The target was a bacterial pyridoxamine 5'-phosphate oxidase N-terminal domain-containing protein: MSNDLKAKIQSVLKDPQLGVLATIKDDAPWCRYVFIQTSEDLTIRCATFKNARKVNQIEANDEVHITAGITSLTDIKPYLQIQAKATLTTDQAEKDDFWNPGLEEIFEDQNDPNFAVLIMKPYKIEYCSQDKHVPEVLTL

The starting design was an 83-residue minibinder: NKEEEKLKEEIKIVKGHLKRLKKLFERMKKKGFSEEEIAKEVRKAVLMFMEISDGNLEEKIDEFLNDLLSMNYKELEEVLKKV

The target's site combined hydrophobic side chains, including F35, F49, I106 and F107, with a basic group (R32, R53, K54) and an acidic group (E104, E105, E108). The binder's first helix faced the acidic residues, its second helix covered the hydrophobic ones, and the following loop met the basic ones. All structures and outcomes here were computed, and none was measured experimentally.

Round 1 changed I to M at position 52, in the second helix. Isoleucine had rested against target T48, F49, I106 and F107, its backbone hydrogen bonding to K54. Predicted binding surpassed that of the starting design, and the variant became the current lead. Methionine kept that packing, reached target A47 and traded the K54 bond for a backbone-to-backbone bond with F49. Its longer, unbranched chain probably fitted the pocket better.

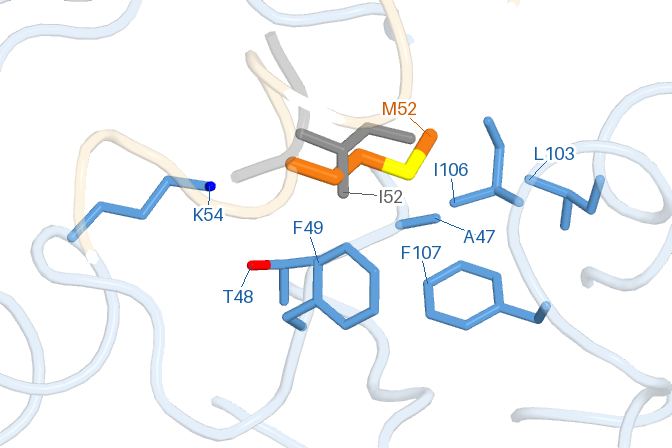
I to M at position 52, with the old side chain gray, the new one orange and target residues, including A47, F49 and I106, blue. Each close-up shows one of several predicted models, with close polar atoms joined by dashes; the discussion ignores those that don't recur across predictions.

Round 2 combined S to D at position 53 with N to R at position 56. The serine had grazed target F49, A52 and R53, while the asparagine had hydrogen bonded to the backbone of target N51. The modelled complex bound far less tightly than the current lead. No reliable structure emerged, and neither change could be blamed alone.

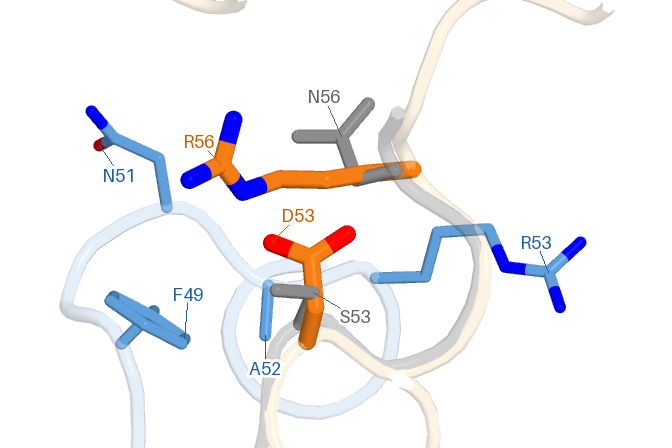
S to D at position 53 and N to R at position 56, near target F49, N51 and R53.

Round 3 tried M to F at position 52, where methionine lay among target A47, T48, F49, I106 and F107. The predicted effect on binding was strongly negative. The binder could not be placed confidently, perhaps because a rigid ring did not fit the pocket.

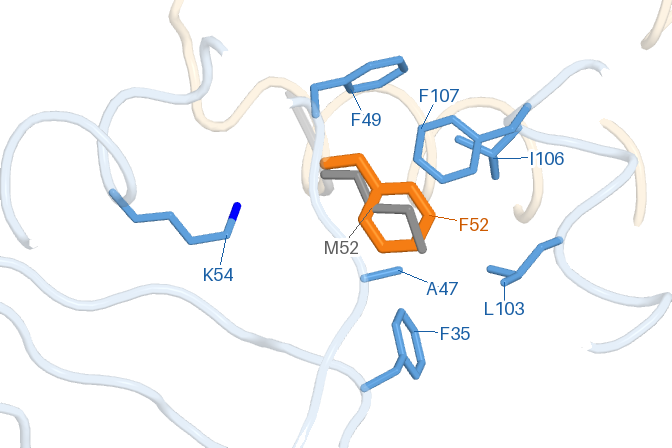
M to F at position 52, near target F35, F49 and I106.

Round 4 changed R to V at position 20, in the first helix. Arginine had lain against target E105, F107 and E108 and hydrogen bonded to the I106 backbone. Computed binding trailed far behind that of the current lead. The new contacts were uncertain, but valine presumably lacked the reach and polarity for this acidic patch.

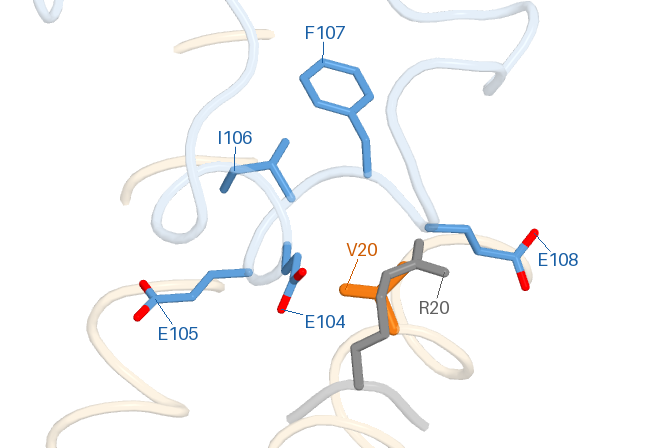
R to V at position 20, near target E105, I106 and E108.

Round 5 changed D to L at position 54, in the loop. Aspartate had formed a salt bridge with target R32 and backbone-mediated hydrogen bonds with R53 and K54. The complex was predicted to bind far less tightly than the current lead. Its geometry was unresolved; a hydrophobic side chain likely suited these basic neighbors poorly.

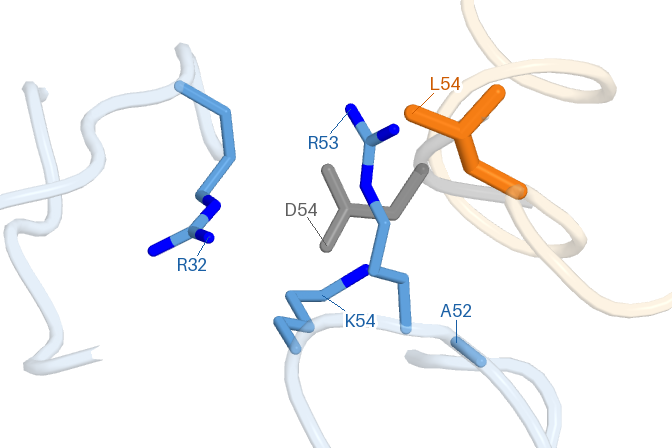
D to L at position 54, near target R32, R53 and K54.

Round 6 tried R to K at position 20, replacing the arginine bonded to the backbone of target I106. The computed effect on binding was negative. Lysine still touched target E105, bonded to the E104 backbone and formed a salt bridge with E108, but lost I106 and F107. Arginine's broad guanidinium group apparently supplied something that charge alone did not.

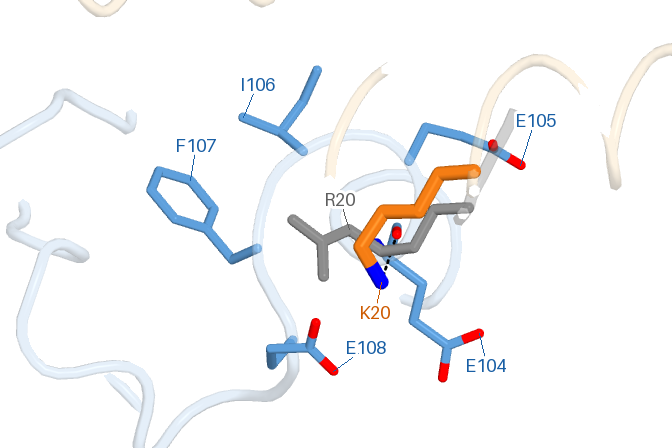
R to K at position 20, near target E104, I106 and E108.

Round 7 paired I to V at position 13 with N to L at position 56. The first-helix isoleucine had touched target F49 and N114, and the asparagine had bonded to the target's N51 backbone. Predicted binding resembled that of the current lead, so neither change was kept. Valine retained only target F49, while leucine met F49 and N51. Binder D54 lost its salt bridge to target R32 and rearranged its hydrogen bonds, so gains and losses may have cancelled.

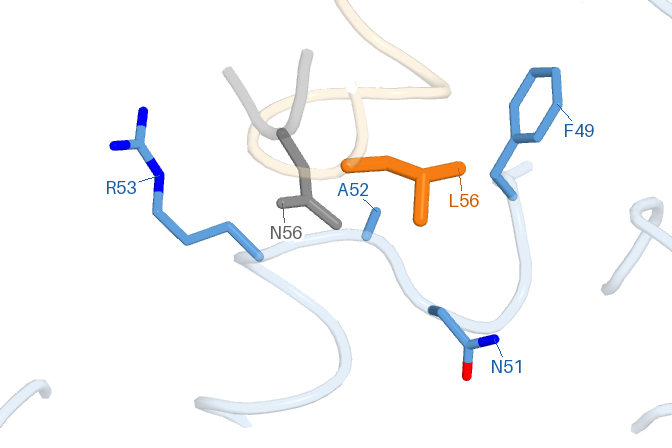
N to L at position 56, near target F49 and N51.

Round 8 changed L to R at position 24, where leucine in the first helix had leaned on target E105. The modelled complex bound much less tightly than the current lead. No dependable structure was available to explain why a positive charge beside a glutamate fared so poorly.

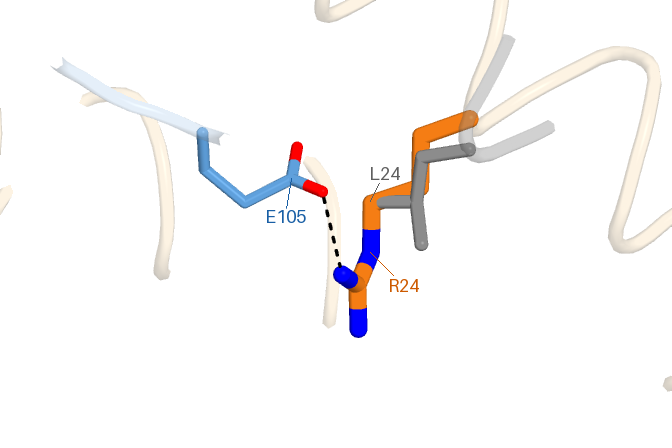
L to R at position 24, near target E105.

Round 9 tried D to Q at position 54, replacing the partner of target R32. The expected effect on binding was sharply negative. The contacts could not be assigned, but the result suggested that a longer, neutral amide could not replace the carboxylate.

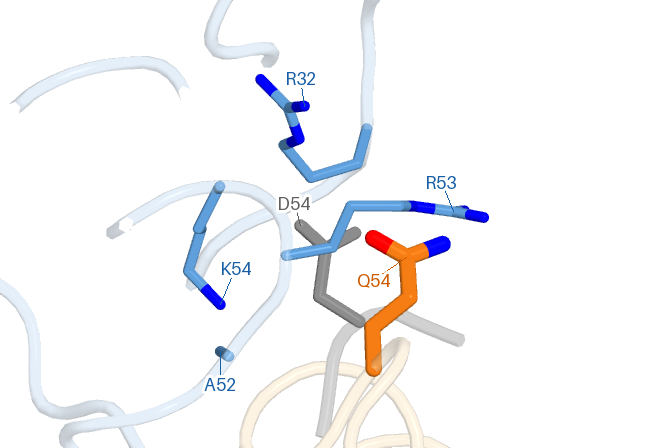
D to Q at position 54, near target R32 and K54.

Round 10 changed D to A at position 54, where aspartate sat against target R32 and K54. Predicted binding fell far short of the current lead's. No convincing arrangement appeared, plausibly because a methyl group could make neither the salt bridge nor a hydrogen bond.

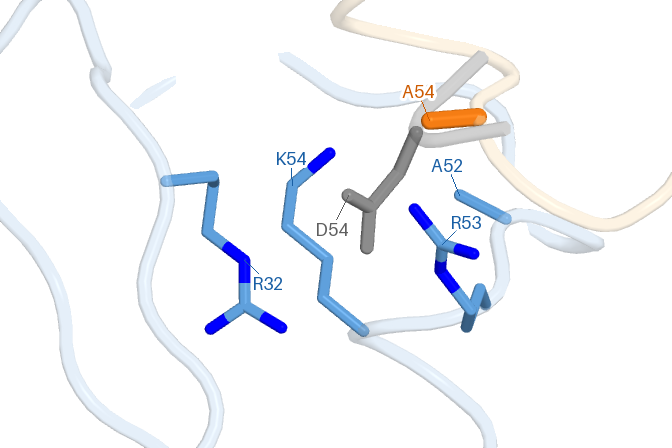
D to A at position 54, near target R32, A52 and K54.

Round 11 tried D to E at position 54, lengthening the acid that bridged to target R32 and bonded to the K54 backbone. The complex was computed to bind far less tightly than the current lead. Its structure was uncertain, but with charge preserved, aspartate's exact reach seemed to matter.

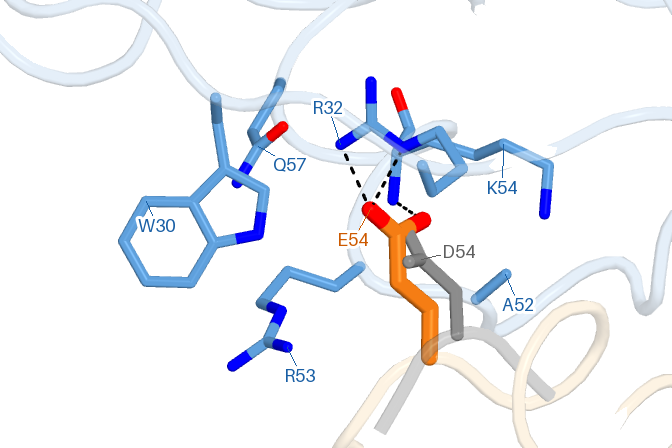
D to E at position 54, near target W30, R32 and K54.

Round 12 changed M to Y at position 52, where methionine contacted target A47, F49 and I106. The modelled effect on binding was strongly negative. Like phenylalanine, tyrosine gave no trustworthy placement, again suggesting that the pocket had little room for a ring.

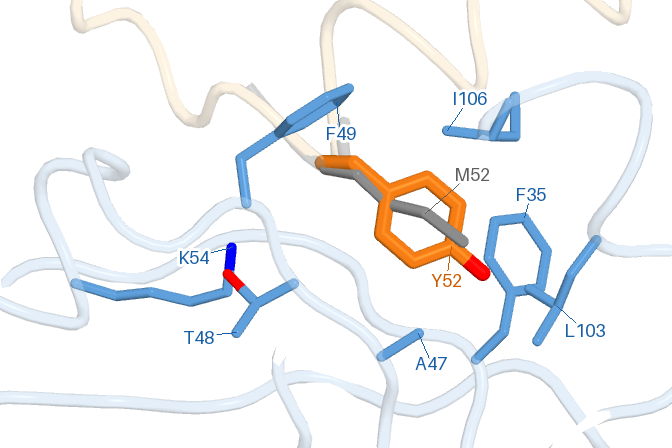
M to Y at position 52, near target A47, F49 and I106.

Round 13 tried S to G at position 53, at the end of the second helix, where serine brushed target F49, A52 and R53. Predicted binding trailed that of the current lead. Glycine kept those light contacts, but binder A45 lost touch with target E105. Added flexibility may have unsettled the helix.

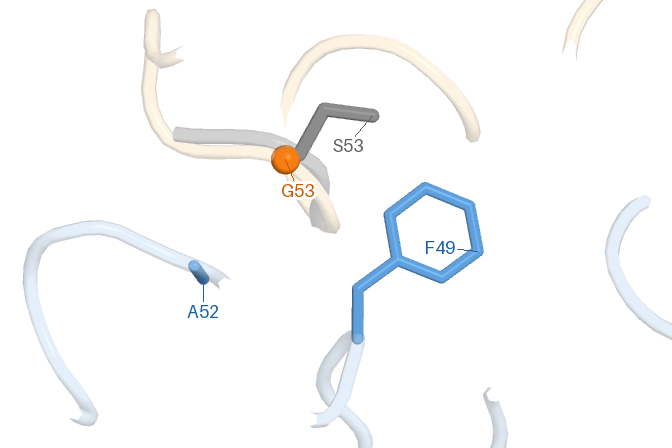
S to G at position 53, near target F49 and A52.

Round 14 changed M to Q at position 52, replacing the side chain nestled against target F49, I106 and F107. The complex was expected to bind much less tightly than the current lead. No clear binding mode emerged. Glutamine is about as long as methionine, so burying its polar amide was the likely cost.

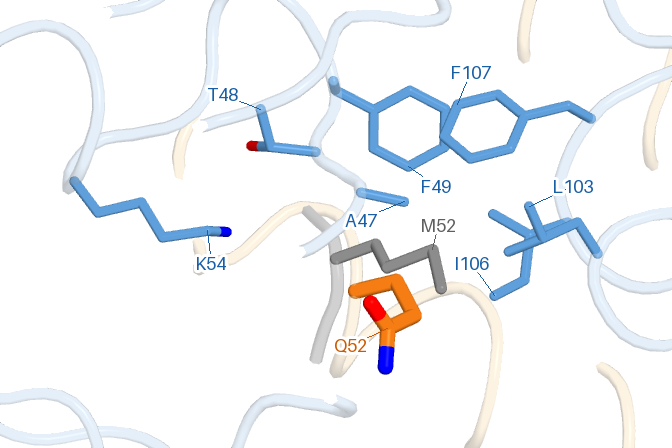
M to Q at position 52, near target F49, I106 and F107.

Round 15 tried R to N at position 20, where arginine spanned target E105 to E108. The predicted effect on binding was severely negative. The interface was poorly defined; asparagine can donate hydrogen bonds, but is uncharged and was probably too short to reach the target's I106 backbone.

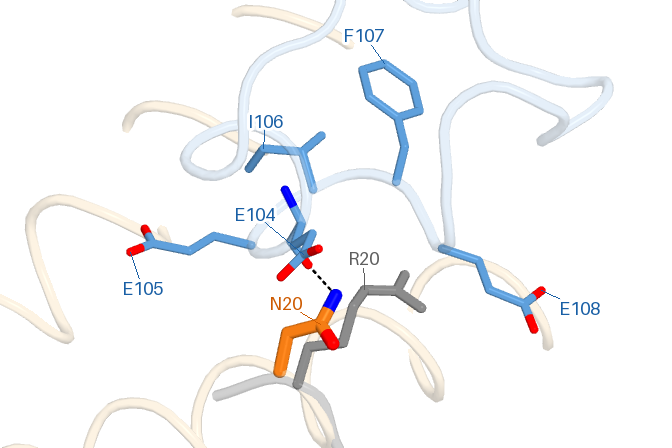
R to N at position 20, near target E105, I106 and F107.

Round 16 combined E to L at position 51 with L to M at position 57. The second-helix glutamate had touched target Y33, while the loop leucine had no persistent target contact. Computed binding surpassed that of the current lead, and both changes were kept. Binder L51 lay against target Y33, the backbones of binder L51 and M52 bonded to target K54, and M52 also reached target L103. Binder M57 made no lasting contact. A nonpolar neighbor may have suited the tyrosine ring, although neither change was tested alone.

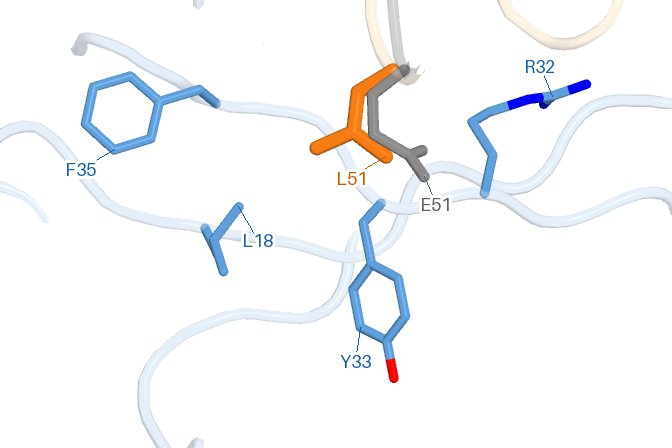
E to L at position 51, near target L18, Y33 and F35.

Round 17 changed N to S at position 56, where asparagine still bonded to the backbone of target N51. The modelled complex bound more tightly than the current lead, and the change was kept. Serine simply rested against target N51, while binder D54 gained a salt bridge with target K54 and a backbone-to-backbone bond with R53. The smaller residue may have let the loop settle against the basic patch.

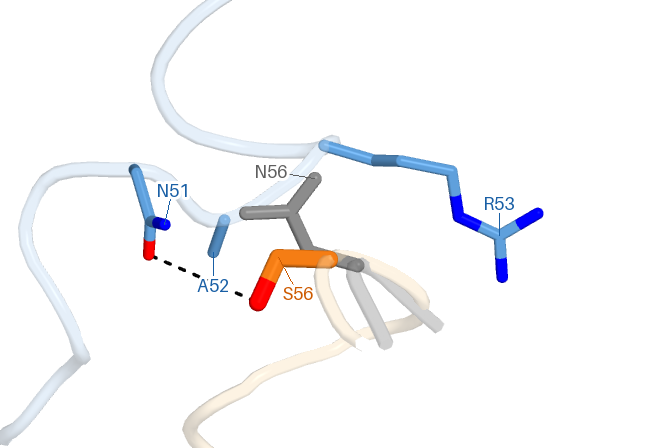
N to S at position 56, near target N51, A52 and R53.

The best design carried L51, M52, S56 and M57, and was predicted to bind far better than the start, with a confidently modelled interface: NKEEEKLKEEIKIVKGHLKRLKKLFERMKKKGFSEEEIAKEVRKAVLMFMLMSDGSMEEKIDEFLNDLLSMNYKELEEVLKKV

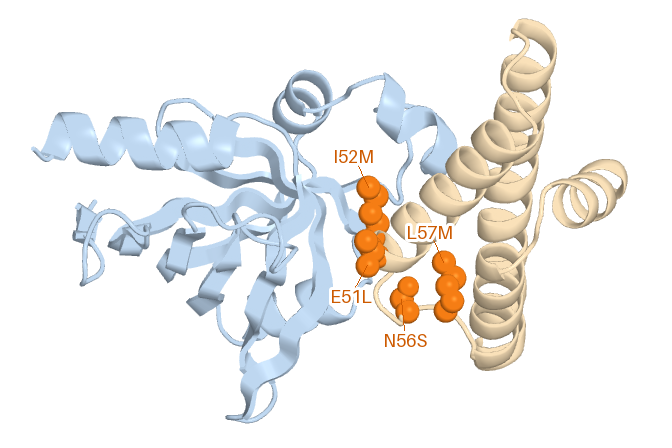
The final complex, with the target pale blue, the binder pale orange and side chains that differ from the start as orange spheres.

For this target, the predictions favored an interface carried by binder positions 52, 54 and 20. Position 52 called for flexible, nonpolar methionine in the hydrophobic pocket, position 54 for short, acidic aspartate among the basic residues, and position 20 for arginine reaching across the acidic patch to the target's I106 backbone. In support, they favored leucine at 24, serine at 53 and 56, and leucine at 51 together with methionine at 57. They argued against rings or an amide at 52, arginine at 24, glycine at 53, and aspartate at 53 paired with arginine at 56. Even replacements that preserved charge, glutamate at 54 and lysine at 20, weakened predicted binding.